A minibinder against a DUF429 domain-containing protein

The target was a DUF429 domain-containing protein from the Terrabacteria group.

Target sequence: MANGLNISFPPKKQSLADIVRYAEQNNVVAVAIDAQLTSSINDENGFRSSDLQLRGLLPPKFKVWVASQNSMMAVPIRGRQLAEALSPCVGTIIETHPRSCLHFANPDIPEVVQNYKKDDGEIYRRTLWERWIKLFNINGDISEISDGALDSIVCATVAYLFHQEPSRLLKLQYSEHNKTGRGPFYVLYPEFN

Starting binder sequence: MTDKELAKAALEKFIANSEEGDEDFDLDDFGYSDEEWERVEDVIDNNGDAAKAFNIGFKAIDRGKEGNKLTDDQKQIIRDVADKL

Backbone model:
Amino acid sequence: MANGLNISFPPKKQSLADIVRYAEQNNVVAVAIDAQLTSSINDENGFRSSDLQLRGLLPPKFKVWVASQNSMMAVPIRGRQLAEALSPCVGTIIETHPRSCLHFANPDIPEVVQNYKKDDGEIYRRTLWERWIKLFNINGDISEISDGALDSIVCATVAYLFHQEPSRLLKLQYSEHNKTGRGPFYVLYPEFN
Amino acid sequence: MTDKELAKAALEKFIANSEEGDEDFDLDDFGYSDEEWERVEDVIDNNGDAAKAFNIGFKAIDRGKEGNKLTDDQKQIIRDVADKL
Repeated sequence: MANGLNISFPPKKQSLADIVRYAEQNNVVAVAIDAQLTSSINDENGFRSSDLQLRGLLPPKFKVWVASQNSMMAVPIRGRQLAEALSPCVGTIIETHPRSCLHFANPDIPEVVQNYKKDDGEIYRRTLWERWIKLFNINGDISEISDGALDSIVCATVAYLFHQEPSRLLKLQYSEHNKTGRGPFYVLYPEFN
Repeated sequence: MTDKELAKAALEKFIANSEEGDEDFDLDDFGYSDEEWERVEDVIDNNGDAAKAFNIGFKAIDRGKEGNKLTDDQKQIIRDVADKL
């Protein structure tokens, strides 16, 4: 499509098996996952070097958006299971952090990024959505914007940029060794605007 | 106050807010400056139990409204960490 990105279907809940089947059937080239795909060898506190690097790029008040592996419980396990299940059929599997990306793309309105996950935060989610689709020339219409829908379009955009405009992404340089994990950790460049 | 005392007070604030049911409680209501947050975040960066407890608290206030409420188990996790700091 010569005039931007297109949304193939609305966000929905799917099993790991459904996701793998979709990726195989549709020749999915890249997936970005909002979960820790690597682990820290020296994880007394549960933070990877990449987590600490990302926390260093965020204002002090917002560092809490980057959670340790100890505090995420089953999320890293499910993310790694997904990455392993996709690895036979998807050539590019990367980690990203949607809220940080939203912050880096919207440095002028940090309060909107602070509030989009609120139950009554629809106006904040709509603001971020409209800015995001304009910034990346995304075509498609979605009537209700959940925080999951917003996070999902961010993940999809990062996967696209990895192949098409990798200079717009920052690879976190302090990735830990990971005998079981997959995928480098990319976010939008902090000075994107 | 020391960095640990700042972190302890913040953890206790999560519990107090949950019991008051303040639907609008958010990060700004701690009254901490950027410098104070940096000191708290340094505690979090170096203490996995603190990182877990703070994540529980921040997730609760992130939703707002009824999402501000902590379960008894969540409060106990936070209290146990605060008592050790």

All structures and binding outcomes described here were predicted, and none was confirmed by experiment.

The first variant combined the binder mutations p.Ala51Leu and p.Asp62Glu, and was predicted to perform worse against the target than the starting design. Both positions lay in helix 3, where Ala51 had rested on target Phe47 and Asp62 had formed a salt bridge with target Arg99, along with contacts to Lys117 and Lys118. Larger side chains may have fitted poorly, but the variant could not be placed reliably on the target, and neither mutation could be blamed alone. The starting sequence remained the working design.

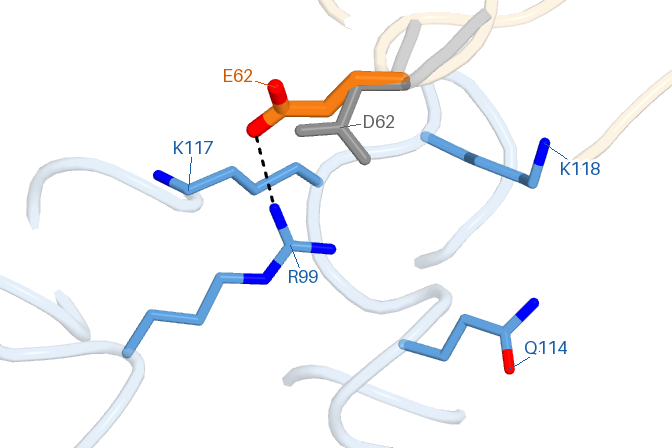
The site of p.Asp62Glu, with the old side chain in gray, the new one in orange, and target Arg99, Gln114, Lys117 and Lys118 in blue. Here and below, any dashes link polar atoms that lie close in one sampled model; the discussion ignores those that don't recur across predictions.

After p.Asp28Leu, modelled binding fell far below that of the working design. Asp28, in a binder loop, had formed a salt bridge with target Lys61. Leucine offers a lysine neither a charge nor a hydrogen-bond acceptor, which plausibly explained the loss, although no dependable pose emerged. The mutation was dropped.

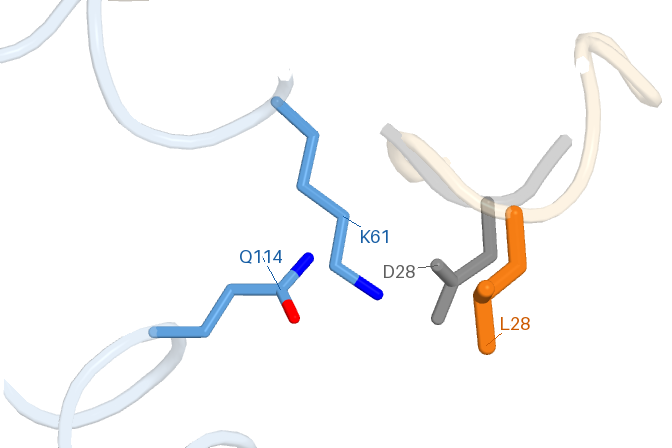
The site of p.Asp28Leu, with target Lys61 and Gln114.

At the same position, p.Asp28Gln weakened the predicted association and was also discarded. Glutamine is polar, but it is neutral and longer than the aspartate that had paired with target Lys61. Polarity alone thus seemed insufficient, though the complex was again too uncertain to inspect.

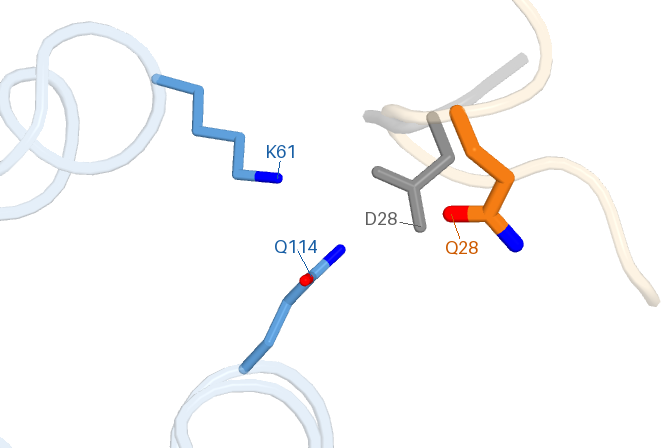
The site of p.Asp28Gln, with target Lys61 and Gln114.

The variant carrying p.Ala9Lys and p.Asn55Asp was predicted to perform better than the working design. Binder position 9, in helix 1, made no steady target contact before or after. In helix 3, Asn55 had simply lain against target Ser71, whereas Asp55 also touched Ala67 and hydrogen-bonded to Ser71 and the backbone of Ser68. A carboxylate is well suited to accepting bonds from hydroxyl and backbone NH groups, which offered a possible explanation, although the mutations were not separated. Both were carried forward.

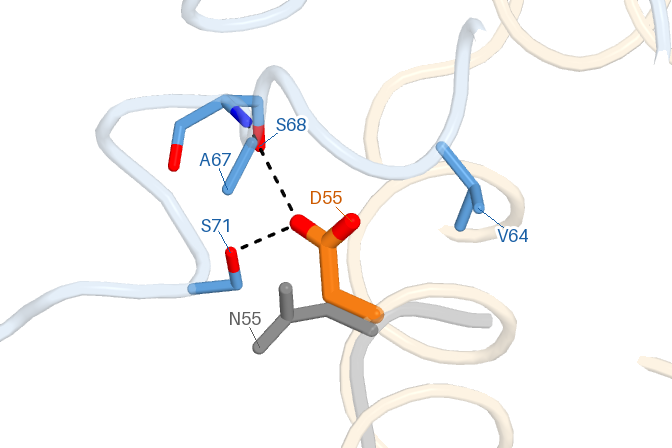
The site of p.Asn55Asp, with target Val64, Ala67, Ser68 and Ser71.

With p.Lys52Phe and p.Lys59Phe together, computed binding moved upward, and both joined the working design. In helix 3, Lys52 had contacted target Ser71, while Lys59 had only grazed Ala67. Phe52 now lay against target Asn70 and Ser71, and Phe59 against Ala67 and Ser71. The rings probably covered this patch better than flexible, charged lysines, though their separate shares were unknown. The gain came despite the loss of a salt bridge between binder Lys65 and target Asp120.

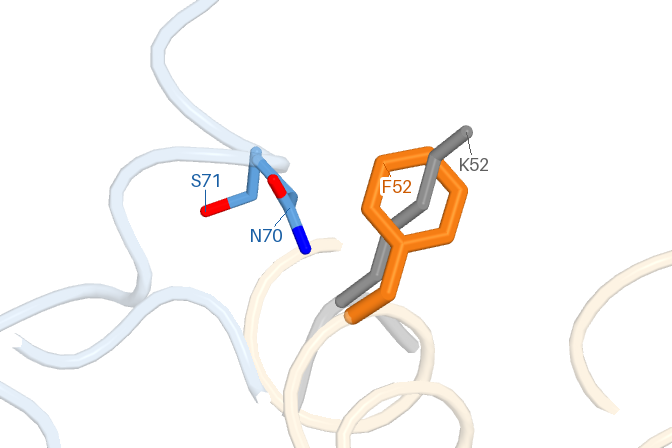
The site of p.Lys52Phe, with target Asn70 and Ser71.

Relative to the working design, p.Glu41Asn strengthened the predicted association and was kept. Glu41, in helix 2, had formed a salt bridge with target Arg55 and leaned on Lys63. Asparagine retained the Lys63 contact, met Arg55 through a hydrogen bond, and added another to the backbone of target Pro60. An amide can donate as well as accept hydrogen bonds, and the new backbone link may have outweighed the lost charge pair.

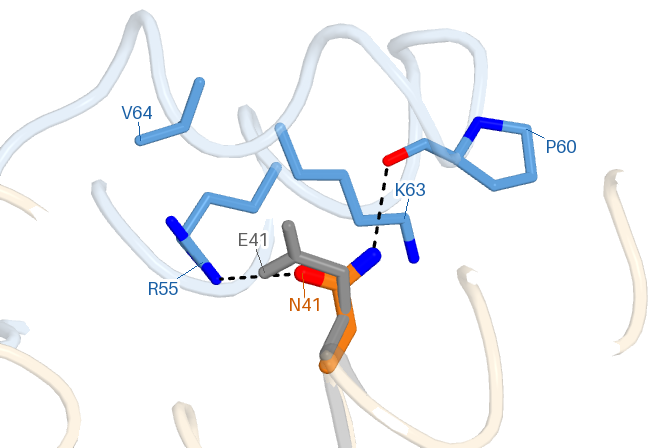
The site of p.Glu41Asn, with target Arg55, Pro60, Lys63 and Val64.

The p.Ile44Thr variant performed on par with the working design in the predictions and was not retained. In helix 2, Ile44 had packed against target Phe47, whereas threonine used its hydroxyl to bond with target Arg55. Binder Asn41 lost its own bond to that arginine, and a few other contacts came and went. The exchange of nonpolar packing for a polar bond appeared roughly even.

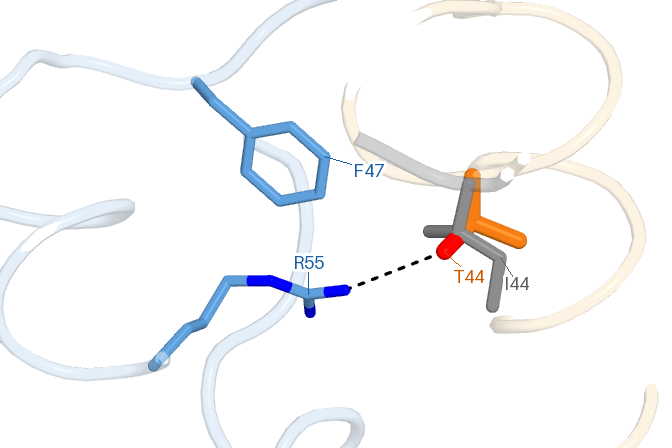
The site of p.Ile44Thr, with target Phe47 and Arg55.

After p.Glu66Tyr, modelled binding moved neither up nor down. The loop glutamate had scarcely reached target Asp119, while tyrosine settled against it, and binder Phe25 gained a backbone hydrogen bond to target Lys118. These additions brought no evident benefit, and Glu66 stayed.

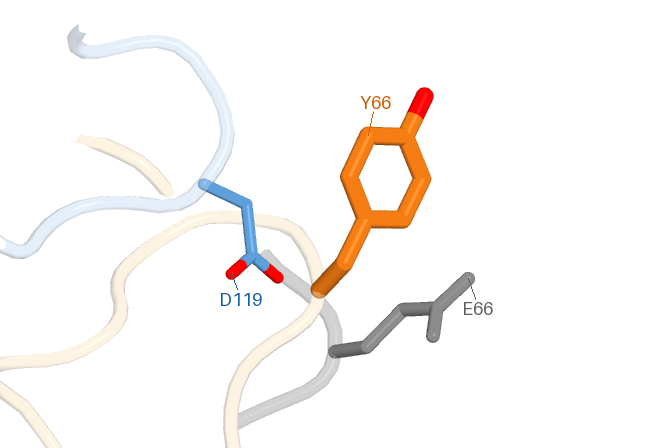
The site of p.Glu66Tyr, with target Asp119.

The neighbouring mutation p.Lys65Arg left the predicted association essentially unaltered and was not adopted. By this stage Lys65 only brushed target Asp120, and arginine found no steady partner, so there was apparently little to lose. The backbone bond from binder Phe25 to target Lys118 appeared here too.

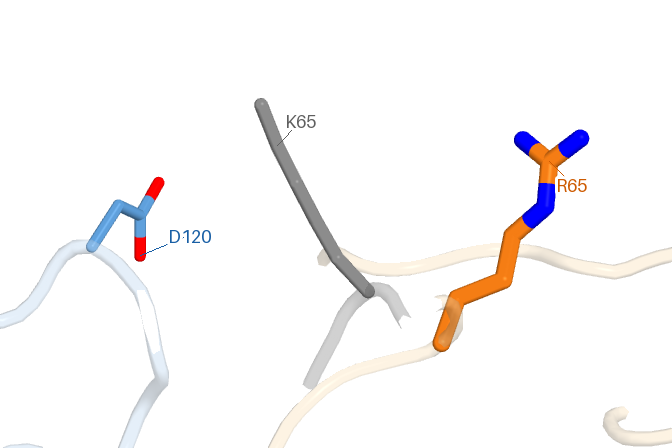
The site of p.Lys65Arg, with target Asp120.

The p.Asn46Leu variant was computed to perform about as well as the working design, which stayed unchanged. Both side chains at this helix 2 position made only glancing contact with target Asn45, suggesting that their polarity mattered little. Binder Phe59 gained contacts with target Ser71 and Met72, to no clear effect.

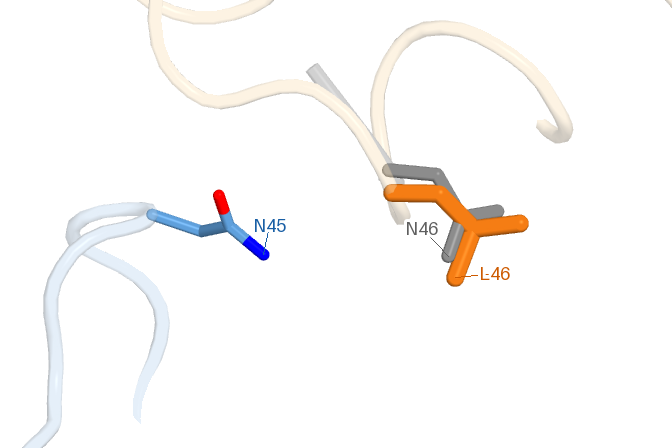
The site of p.Asn46Leu, with target Asn45.

With p.Asp55Ala and p.Asp62Gln, predicted binding moved downward, and the pair was rejected. Alanine could not make the hydrogen bonds of Asp55 to target Ser68 and Ser71, and hardly reached the latter. Gln62 still touched target Lys117, but replaced the salt bridge to Arg99 with a hydrogen bond. Binder Leu27, Phe52 and Phe59 also lost some packing. Removing either carboxylate from helix 3 could have caused the decline.

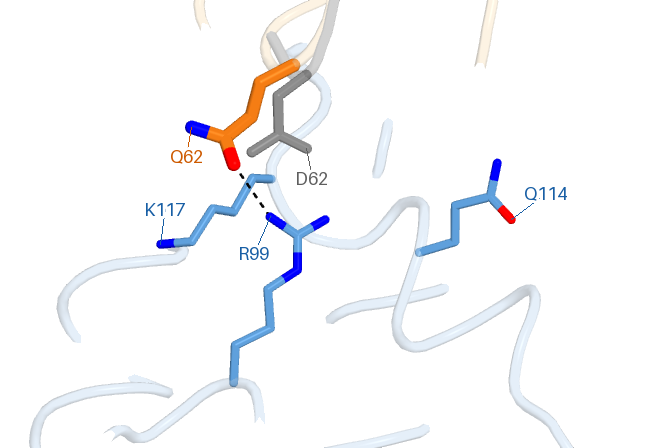
The site of p.Asp62Gln, with target Arg99, Gln114 and Lys117.

Together, p.Asn46Ser and p.Phe52Asn did not appreciably alter the modelled association, and neither was kept. Ser46 remained at the fringe of target Asn45. Asn52 only skimmed target Ser68, Asn70 and Ser71, giving up the packing of the ring, while binder Asp55 gained a hydrogen bond to Ser68 and Phe59 reached target Met72. Either these gains compensated, or the ring at position 52 contributed little.

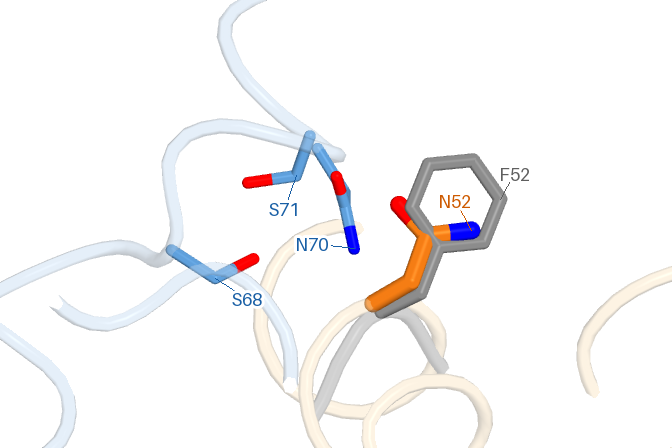
The site of p.Phe52Asn, with target Ser68, Asn70 and Ser71.

The variant with p.Asp26Gln and p.Arg63Tyr was predicted to perform worse than the working design and was set aside. Binder loop residue 26 traded packing on target Gln114 for a hydrogen bond to Asn115. In helix 3, Arg63 had made a salt bridge with target Asp147 and a backbone-to-backbone bond with Asp119, whereas tyrosine packed against and bonded to target Lys117. Losing the arginine's links may have been costly, but the loop mutation could also have been responsible.

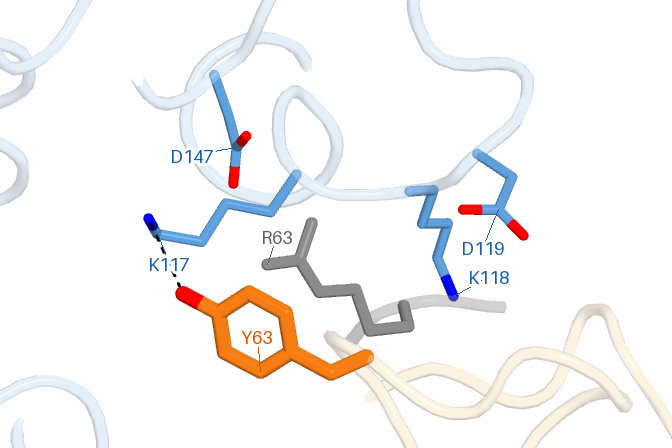
The site of p.Arg63Tyr, with target Lys117, Lys118, Asp119 and Asp147.

After p.Asp28Ser, computed binding held level, and the aspartate was retained. In the working design, Asp28 formed a salt bridge with target Lys61 and a hydrogen bond with Gln114, while serine made just a hydrogen bond to Lys61. Set beside leucine and glutamine, this suggested that a short polar side chain mattered more than charge, although those two had been tried in an earlier design.

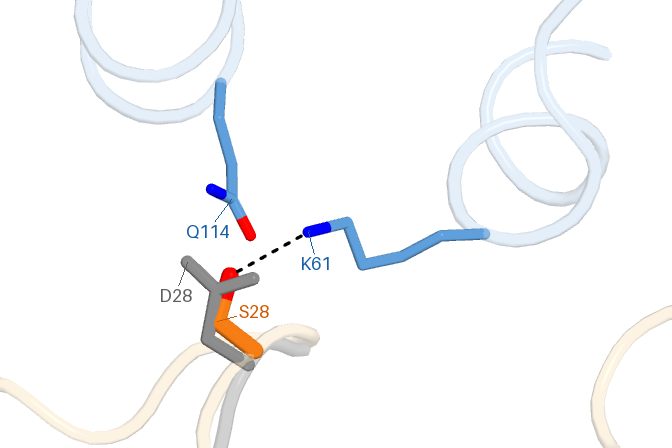
The site of p.Asp28Ser, with target Lys61 and Gln114.

Relative to the working design, p.Asp55Ile greatly weakened the predicted association and was discarded. Isoleucine still lay against target Ala67 and Ser71, but could not hydrogen-bond to Ser71 or the Ser68 backbone. Binder Leu27, Asp28 and Phe52 lost contacts as well. As a single mutation, it showed that position 55 mattered in its own right, probably because a nonpolar group there covered the target's polar atoms without satisfying them.

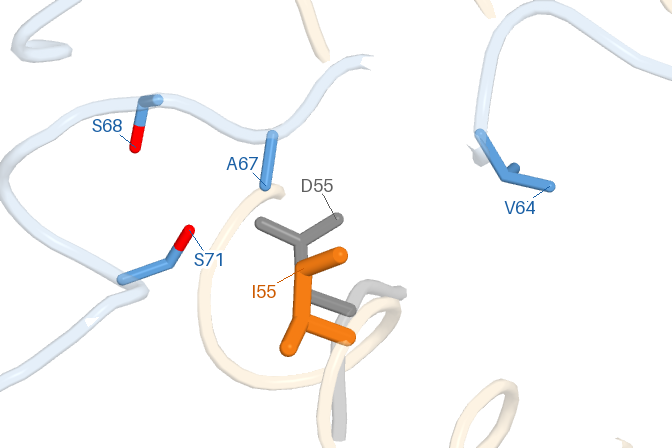
The site of p.Asp55Ile, with target Val64, Ala67, Ser68 and Ser71.

The variant combining p.Asn46Thr and p.Ala51Tyr performed far worse than the working design in the predictions and was dropped. Thr46 lost the faint contact with target Asn45. Where Ala51 had touched only target Phe47, tyrosine also reached Asn45, Ser68 and Ser71, hydrogen-bonding to the latter two. However, binder Ile44 came off Phe47, and Asn41 lost its bond to target Arg55. The bulky ring may have wedged the surfaces apart despite its new contacts, though it was not tested alone.

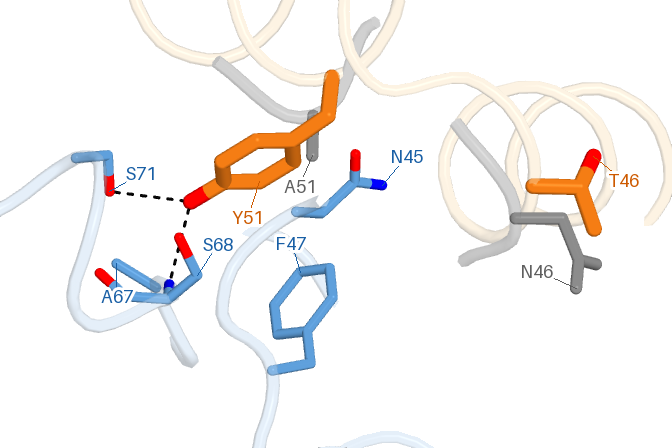
The sites of p.Ala51Tyr and p.Asn46Thr, with target Asn45, Phe47, Ala67, Ser68 and Ser71.

Modelled binding declined after p.Gly48His, so the glycine in helix 3 stayed. Histidine preserved the backbone hydrogen bond to target Asn45, added packing on Asn45 and Asn70, and bonded to Asn70. Binder Asn41 lost its bond to target Arg55, but that had also happened in variants that held level. The contacts did not explain this result.

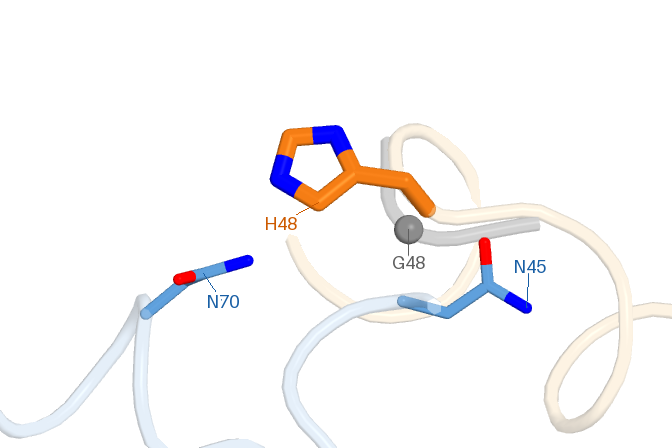
The site of p.Gly48His, with target Asn45 and Asn70.

The mutation p.Asp45Glu strengthened the predicted association and entered the working design. In helix 2, Asp45 had touched target Leu52 and formed a salt bridge with Arg55. Glutamate kept both interactions and also packed against the arginine. Its extra methylene group probably allowed a closer fit with the same charge, even though binder Leu27 and Asp28 lost packing on target Lys61.

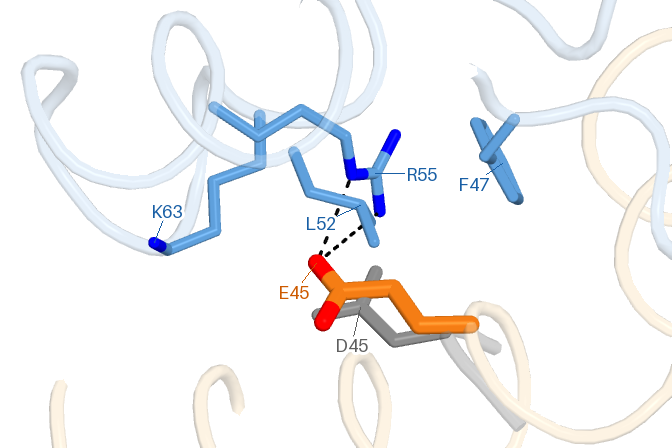
The site of p.Asp45Glu, with target Phe47, Leu52, Arg55 and Lys63.

This variant was the best overall, carrying p.Ala9Lys, p.Glu41Asn, p.Asp45Glu, p.Lys52Phe, p.Asn55Asp and p.Lys59Phe. It was predicted to bind far better than the starting design, and its interface was modelled with confidence.

Final binder sequence: MTDKELAKKALEKFIANSEEGDEDFDLDDFGYSDEEWERVNDVIENNGDAAFAFDIGFFAIDRGKEGNKLTDDQKQIIRDVADKL

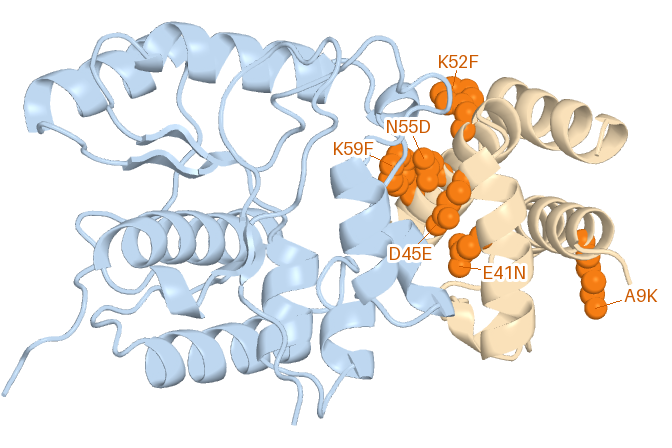
The whole final complex, with the target in pale blue, the binder in pale orange, and side chains that differ from the start as orange spheres.

Overall, the predictions favored a binder that met this target with well-placed polar groups on helices 2 and 3. The clearest preferences were aspartate at binder position 55 for target Ser71 and the Ser68 backbone, asparagine at 41 for target Arg55 and the Pro60 backbone, and glutamate at 45 for target Arg55 and Leu52. Loop position 28 suited a short polar residue facing target Lys61. Phenylalanines at 52 and 59 helped as a pair, although the first appeared replaceable. Binder Ala51, Asp62 and Arg63 seemed best preserved, on the evidence of double mutations only, while positions 44, 46, 65 and 66 tolerated single changes without gain. The predictions disfavored nonpolar residues at 28 and 55, histidine in place of Gly48, and probably bulk at 51, even where a larger side chain made more contacts.